The binder, a nanobody, covers a patch of helices, strands and a loop on a nucleotidyltransferase from Campylobacterota, where aromatic and aliphatic side chains lie among charged ones. All structures and effects on binding here are a prediction model's presumably reasonable guesses, not measurements.

Target sequence: MINSNEIILKLKELRPIYEKEGMKLIGIFGSFAKNSATENSDIDILYELDTKKFYERNEGFKSFLRIKEIKEELKNIFKRDIDLCAKSGLSNTGEKYILGNTIYV

Starting nanobody: EVQLVESGGGLVQPGGSLTLSCAASGFTVSYNEMAWYRQAPGKKRELVAYITIIGSTQYMKSVKGRFTISRDNAKNSVYLQMNSLRAEDTAVYYCAAFSFARVKDYWGQGTLVTVSS

In silico complex, binder last:
């Protein structure tokens, strides 16, 4: 079973590729970050968009299609379901909890 | 739990107007891209109107100038103002949300609009 260290190393490799598009990979959270992952656990990835940069490359509705495509790319890389979570989409309570339990890339 | 509930559909004469409403719960409409889709019998579901997180709007060609998508953040709702309705606008209209926060799309159950004499 893949572990959190292997996930982080791969995300570091991918970071400059996605950052060029305007997608910042921040880290992992959830069961892999808490060392409680099982064979059926999703990989929970925290990200953020530079919206100006991302929209310049992917206009309007195409931006949502591109982020869904990236989610599938990551699923294929890790051979496991991916849960992408935007930092800006968190509540104040959720942000405090998730950021406190994140392994950063 | 995310829910989208459409309302405001009904029977209307050609040239008439309707306002569709989409009440959202379990998420905030201003943090999501929102859209109206429609599906006429025997047709594929098609995008009607789209509003981005930053408030930009897009419309399908046949409704541009007649329909207006808008949102009311205080009511956590999205609207479709439909003017100058035509028989070809007859369809079930669906509200959709496209969440970047979780990279998921959410759909309402639809509201029927019938444009007939």
């Amino acid at each position: 079973m893949i572990n959190s260290n292997e996930i982080i190393l791969k995300l570091k490799e991918l970071r400059p590729i996605y950052e060029k598009e305007g997608m910042k990979l921040i880290g992992i959270f959830g069961s892999f970050a808490k060392n409680s992952a099982t064979e059926n656990s999703d990989i929970d990835i925290l990200y953020e968009l530079d919206t100006k940069k991302f929209y310049e490359r992917n206009e309007g509705f195409k931006s949502f299609l591109r982020i869904k495509e990236i989610k599938e790319e990551l699923k294929n890389i890790f051979k496991r379901d991916i849960d992408l979570c935007a930092k800006s989409g968190l509540s104040n309570t959720g942000e405090k909890y998730i950021l406190g339990n994140t392994i950063y890339v | 739990e995310v829910q989208l509930v459409e309302s405001g559909g009904g029977l209307v004469q050609p040239g008439g107007s309707l306002t569709l409403s989409c009440a959202a719960s379990g998420f905030t409409v201003s943090y999501n891209e929102m859209a109206w889709y429609r599906q006429a019998p025997g047709k594929k579901r098609e995008l009607v109107a789209y509003i981005t997180i930053i408030g930009s709007t897009q419309y399908m060609k046949s409704v541009k100038g007649r329909f207006t998508i808008s949102r009311d953040n205080a009511k956590n709702s999205v609207y479709l103002q439909m003017n100058s309705l035509r028989a070809e606008d007859t369809a079930v209209y669906y509200c959709a949300a496209f969440s970047f926060a979780r990279v998921k799309d959410y759909w309402g159950q639809g509201t029927l609009v019938t444009v007939s004499s």

Numbering runs sequentially along each chain, not by an antibody scheme. At the start, the binder's CDR3 lays F98, F100 and V103 against a hydrophobic surface that includes the target's F64 and I67, while its R102 and D105 form salt bridges with target D83 and K68. From CDR1, E33 hydrogen-bonds to target Y55, and from CDR2, Y50 and I54 rest on target F61 and Y55. Each mutant is made from, and compared with, the best design so far, called the parent.

## Positions 98 and 105

F to D at position 98 and D to E at position 105, both in CDR3, give a large predicted gain. D98 still lies against target F64, as the ring did, and adds a salt bridge to target K62. E105 keeps the bridge to target K68 and, being one methylene longer, also reaches F64. Elsewhere, binder Y31 picks up target A86 and S88, while binder Y50 leaves target F61. Acids plausibly suit this lysine-flanked ring, though neither substitution can be credited alone. This mutant becomes the parent.

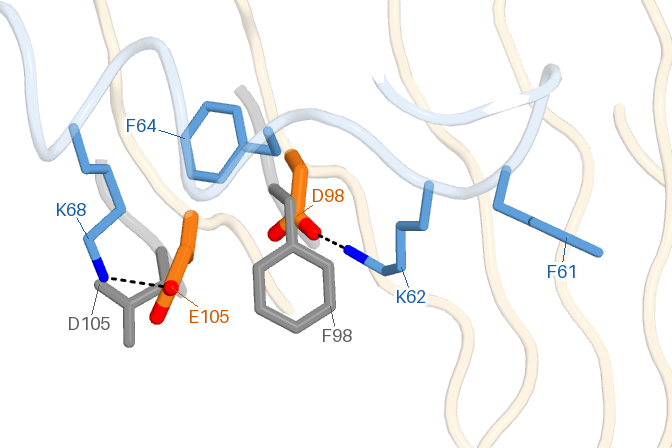
F to D at position 98 and D to E at position 105, with old side chains gray, new ones orange, and target F61, K62, F64 and K68 blue. Each close-up shows one of several predicted models, with close polar atoms joined by dashes; the text counts only contacts that most of the models share.

## Positions 31 and 52

Y to S at position 31 in CDR1, with T to D at position 52 in CDR2, is predicted to be very damaging. In the parent, Y31 covers target A86, S88 and G89 and hydrogen-bonds to the backbone of target L49, while T52 touches target Y55. The model cannot place the mutant reliably. Serine may be too small for that surface, or aspartate unwelcome against a ring.

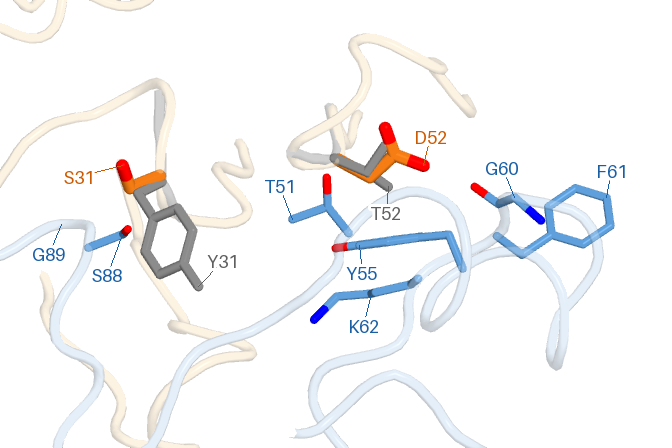
Y to S at position 31 and T to D at position 52, laid onto the parent's pose near target Y55, S88 and G89.

## Positions 29, 33 and 104

With V to F at position 29, E to D at position 33 and K to R at position 104, predicted affinity increases. In CDR1, the shorter D33 keeps its hydrogen bond and packing with target Y55 but gives up target K62, S63 and F64. Position 29 has no stable contact before or after, and position 104 in CDR3 only grazes F64. The benefit may lie in shifts elsewhere: although some CDR2 contacts go, binder T28 bonds to the backbone of target G89, and binder Y50 and F100 meet target F61 and Y55. All three substitutions are carried forward.

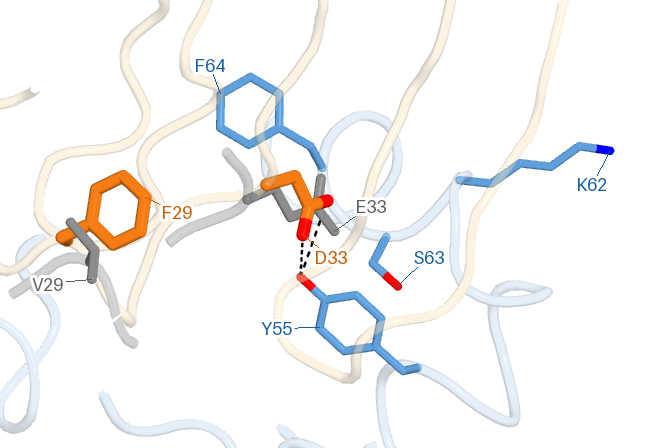
E to D at position 33 and V to F at position 29, with target Y55, K62, S63 and F64.

## Positions 31 and 98

Y to Q at position 31 plus D to V at position 98 is expected to hurt badly. Glutamine loses the tyrosine's hold on target S88, whereas valine still touches target F64. Binder T28 and D33 also release target G89 and Y55. This suggests that CDR1 loosens as a whole, and that new contacts around target G60 and F61 do not compensate.

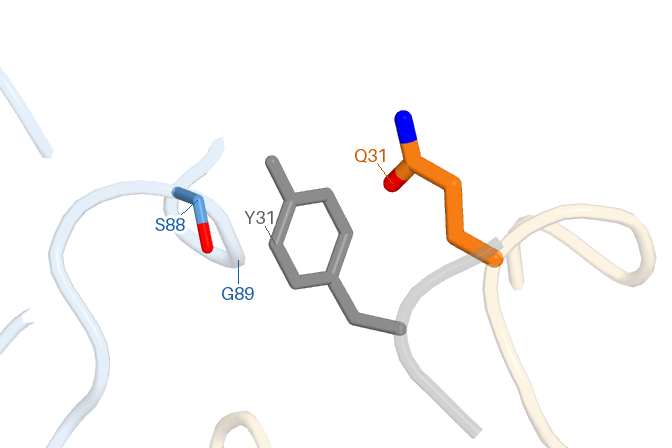
Y to Q at position 31, beside target S88 and G89.

## Positions 58 and 103

The mutant with Q to K at position 58 and V to M at position 103 is less likely to bind, by the model. In CDR2, lysine rests on target F61 as glutamine did. In CDR3, methionine retains target F64, I67 and L84 but loses K68, and the neighbouring R102 comes off target C85. The compact, branched valine may fit better, though the added charge could also matter.

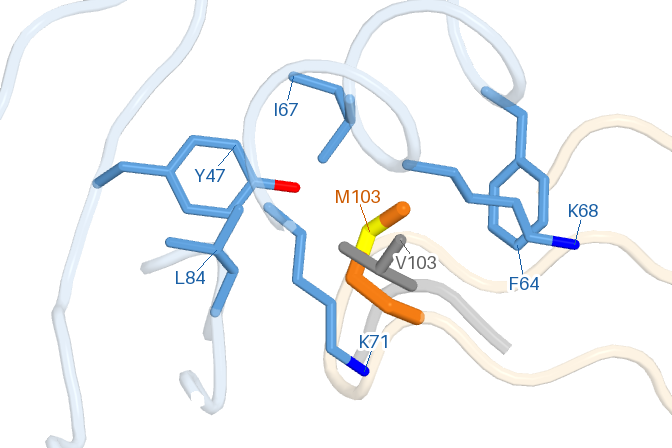
V to M at position 103, among target F64, I67, K68 and L84.

## Positions 98 and 100

D to W at position 98 and F to E at position 100 bring a large predicted loss, with no dependable pose. The parent's F100 sits among target L49, Y55, S63, F64 and I67, a mostly hydrophobic pocket where a carboxylate would probably pay heavily for shedding water. Tryptophan may also crowd target F64, which D98 already touches.

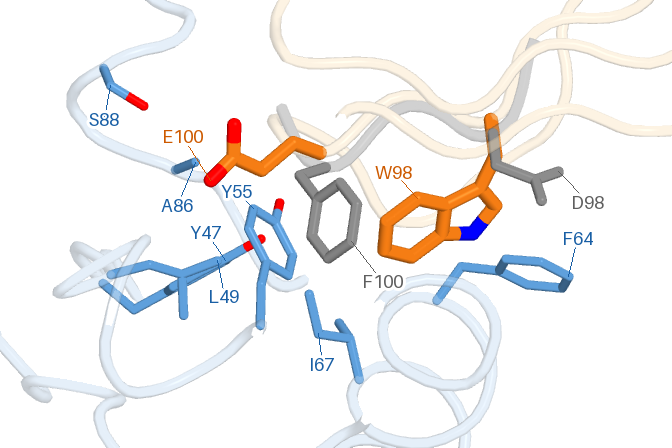
F to E at position 100 and D to W at position 98, with target L49, Y55, F64 and I67.

## Positions 56, 99 and 105

Combining S to Y at position 56, S to G at position 99 and E to D at position 105 sharply decreases predicted affinity. The two serines, in CDR2 and CDR3, only brush target G60 and F64, while E105 engages target F64 and K68. Without a trustworthy pose the cause stays open: tyrosine adds bulk, glycine may make CDR3 more mobile, and aspartate has less reach.

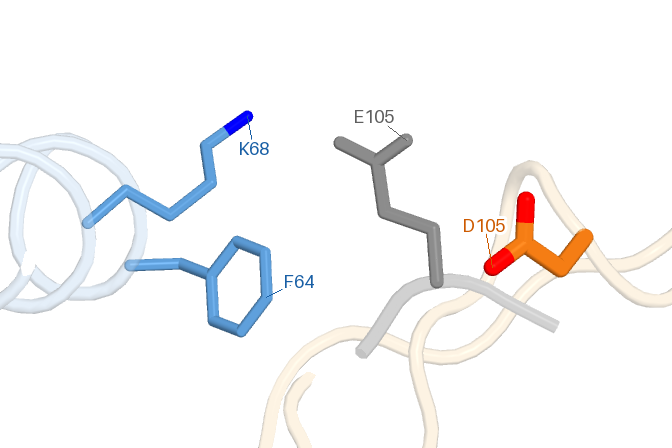
E to D at position 105, overlaid on the parent's pose beside target F64 and K68.

## Positions 31, 53 and 98

Y to S at position 31, I to E at position 53 and D to T at position 98 make binding far less likely, by the model. The original residues, one from each CDR, lie against target S88, Y55 and F64 respectively, and the mutant finds no convincing placement. Removing the tyrosine ring is again a suspect, as is putting an acid in CDR2 against Y55.

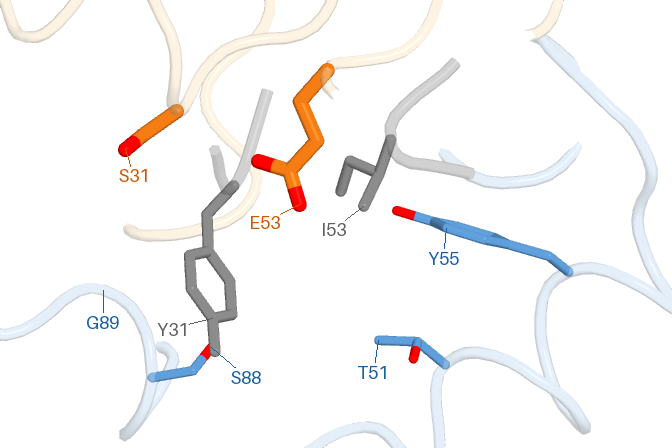
Y to S at position 31 and I to E at position 53, with target T51, Y55, S88 and G89.

## Positions 28, 33 and 102

T to L at position 28, D to V at position 33 and R to L at position 102 are together predicted to be severely damaging. The parent uses these side chains for hydrogen bonds to the target's G89 backbone and Y55, and for the salt bridge to target D83. Aliphatic replacements can make none of those bonds, which may be why the model settles on no clear complex.

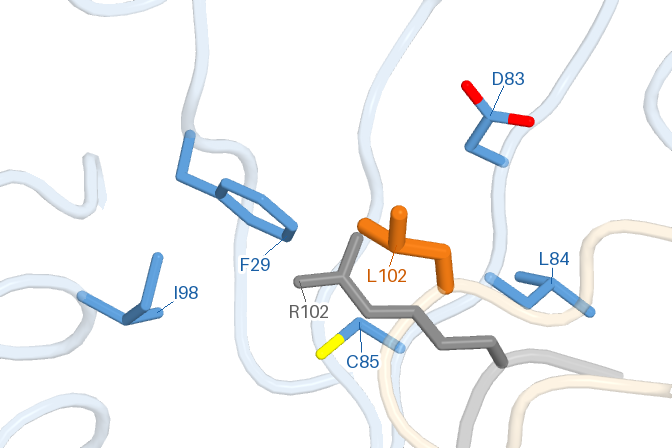
R to L at position 102, near target D83, L84 and C85.

## Positions 32 and 100

N to A at position 32 with F to L at position 100 is predicted to be advantageous. Leucine keeps the backbone hydrogen bond to target Y47 and still meets target Y55 and I67, though no longer L49, S63 or F64. Position 32 in CDR1 has no lasting contact either way. Binder I53 gains target T51, and binder V103 loses target K68. These contacts do not readily explain the gain, and an effect on loop shape is one possibility. Both substitutions enter the parent.

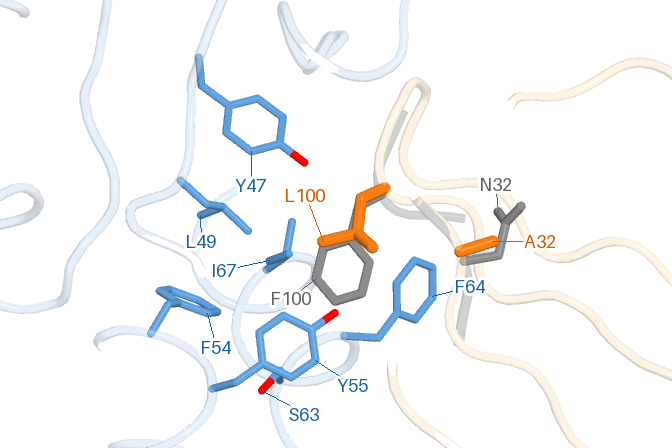
F to L at position 100 and N to A at position 32, with target Y47, Y55, F64 and I67.

## Positions 33 and 52

For D to P at position 33 and T to N at position 52, predicted affinity decreases steeply. Proline cannot form the aspartate's hydrogen bond and hardly reaches target Y55, which binder L100 also leaves. N52 stays on Y55 but loses target G60. The weakened grip on Y55, perhaps worsened by proline's constraint on the backbone, is a likely cause.

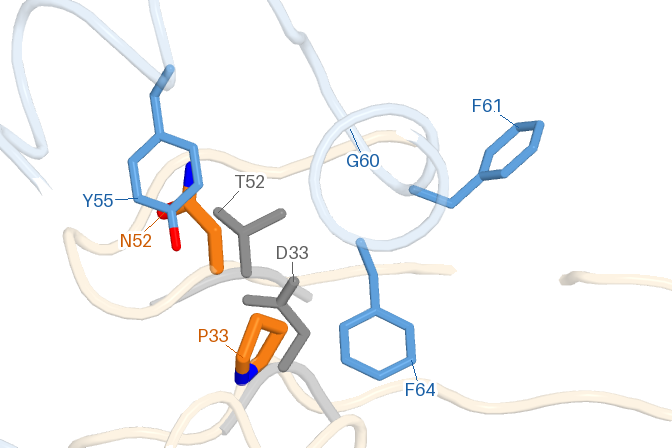
D to P at position 33 and T to N at position 52, with target Y55, G60 and F61.

## Positions 33 and 56

D to I at position 33 and S to L at position 56 are expected to hurt greatly, and the mutant's placement is uncertain. Since S56 only skims target G60, suspicion falls on losing the hydrogen bond from D33 to target Y55. Valine, proline and isoleucine at this position all accompany large predicted losses, though none is tested alone.

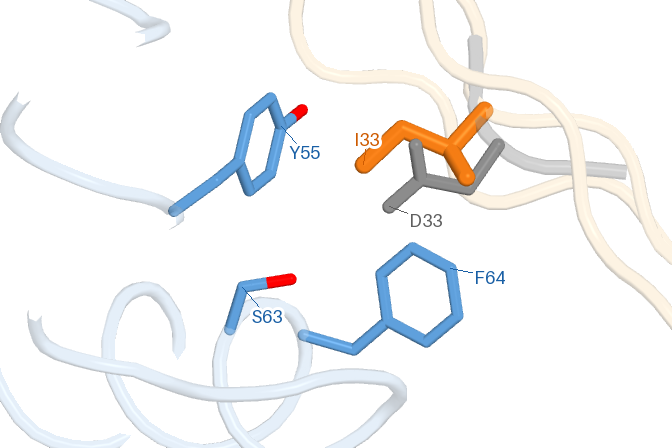
D to I at position 33, beside target Y55, S63 and F64.

## Positions 52 and 54

T to N at position 52 and I to L at position 54 are predicted to be tolerated, with about no change. Both CDR2 residues remain on target Y55. Asparagine trades packing on target G60 for a hydrogen bond to its backbone, and leucine adds target T51. That N52 is accommodated here points to proline as the trouble in its earlier pairing. The parent is retained.

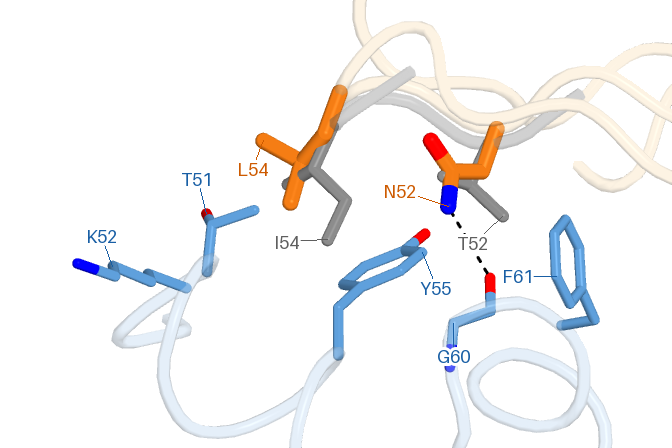
T to N at position 52 and I to L at position 54, with target T51, Y55 and G60.

## Positions 31 and 99

Y to F at position 31 and S to D at position 99 leave predicted affinity essentially unchanged. Phenylalanine covers target A86, S88 and G89 just as tyrosine does, and position 99 remains at the fringe of target F64. Set beside the serine and glutamine mutants, this suggests that the ring at position 31 matters more than its hydroxyl. Neither substitution is kept.

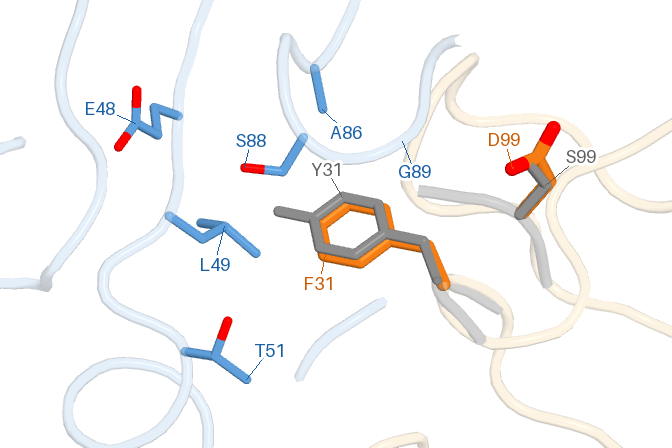
Y to F at position 31 and S to D at position 99, with target A86, S88 and G89.

## Positions 100 and 104

L to N at position 100 with R to S at position 104 produces a heavy predicted loss. Asparagine preserves the backbone bond to target Y47 and even hydrogen-bonds to target Y55, but leucine's packing against target Y55 and I67 is gone. Position 104 is marginal to the interface in both designs. A polar bond seems a poor exchange for filling this hydrophobic pocket.

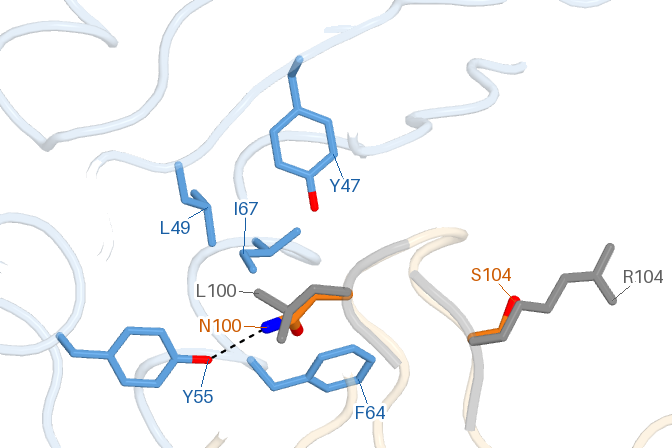
L to N at position 100 and R to S at position 104, with target Y47, Y55 and I67.

## Positions 58 and 105

Q to E at position 58 and E to D at position 105 are expected to hurt. E58 stays on target F61, but D105 loses the salt bridge to target K68 and nearly all contact with target F64. Binder R102 also slips off target C85. Aspartate does reach K68 in the starting design, so its shortfall seems to depend on its surroundings, and the new charge at position 58 may contribute.

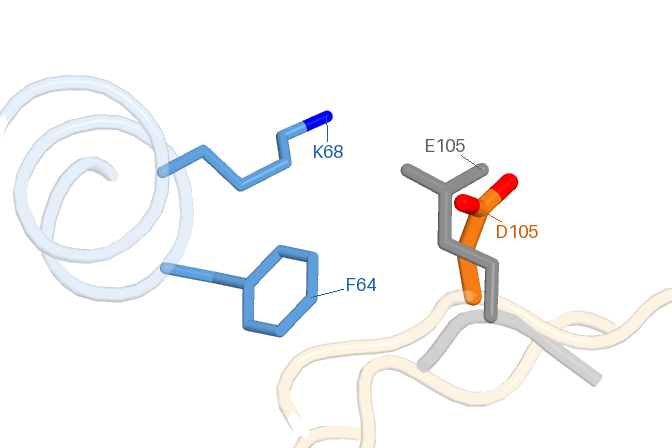
E to D at position 105, beside target F64 and K68.

## What the target wants

The best design overall is the mutant made at positions 32 and 100, which the model finds far more likely to bind than the start. It carries V to F at position 29, N to A at 32, E to D at 33, F to D at 98, F to L at 100, K to R at 104 and D to E at 105.

Final nanobody: EVQLVESGGGLVQPGGSLTLSCAASGFTFSYADMAWYRQAPGKKRELVAYITIIGSTQYMKSVKGRFTISRDNAKNSVYLQMNSLRAEDTAVYYCAADSLARVREYWGQGTLVTVSS

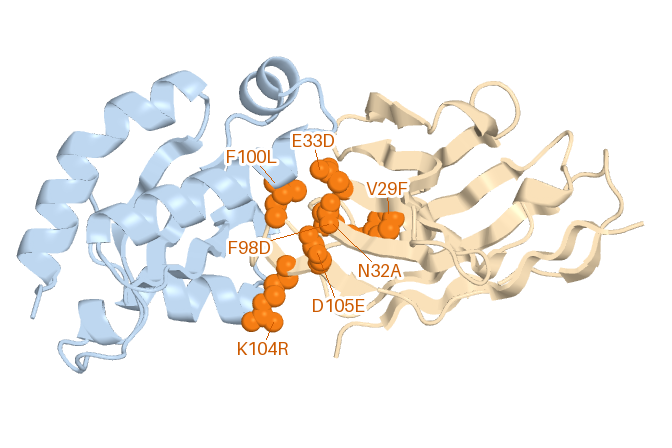
The whole final complex, with the target pale blue, the binder pale orange and side chains that differ from the start as orange spheres.

The predictions favor a CDR3 with a hydrophobic centre and charged edges. Leucine or phenylalanine at position 100 fits against target Y55 and I67, and valine at 103 against target F64, I67 and L84, while the backbone at 100 and 101 bonds to target Y47 and A86. Around them, binder R102 and E105 pair with target D83 and K68, and binder D98 lies on target F64.

In CDR1, they favor an aromatic ring at position 31 over target A86, S88 and G89, an acid at 33 to hydrogen-bond with target Y55, and threonine at 28 by the G89 backbone. CDR2 covers target Y55 and F61 and accepts modest changes at 52 and 54.

Because substitutions always come in groups, the warnings are inferences. The predictions disfavor a polar side chain at binder position 100, a nonpolar one at 33, loss of the ring at 31, acids at 52 or 53, and a shorter acid at 105.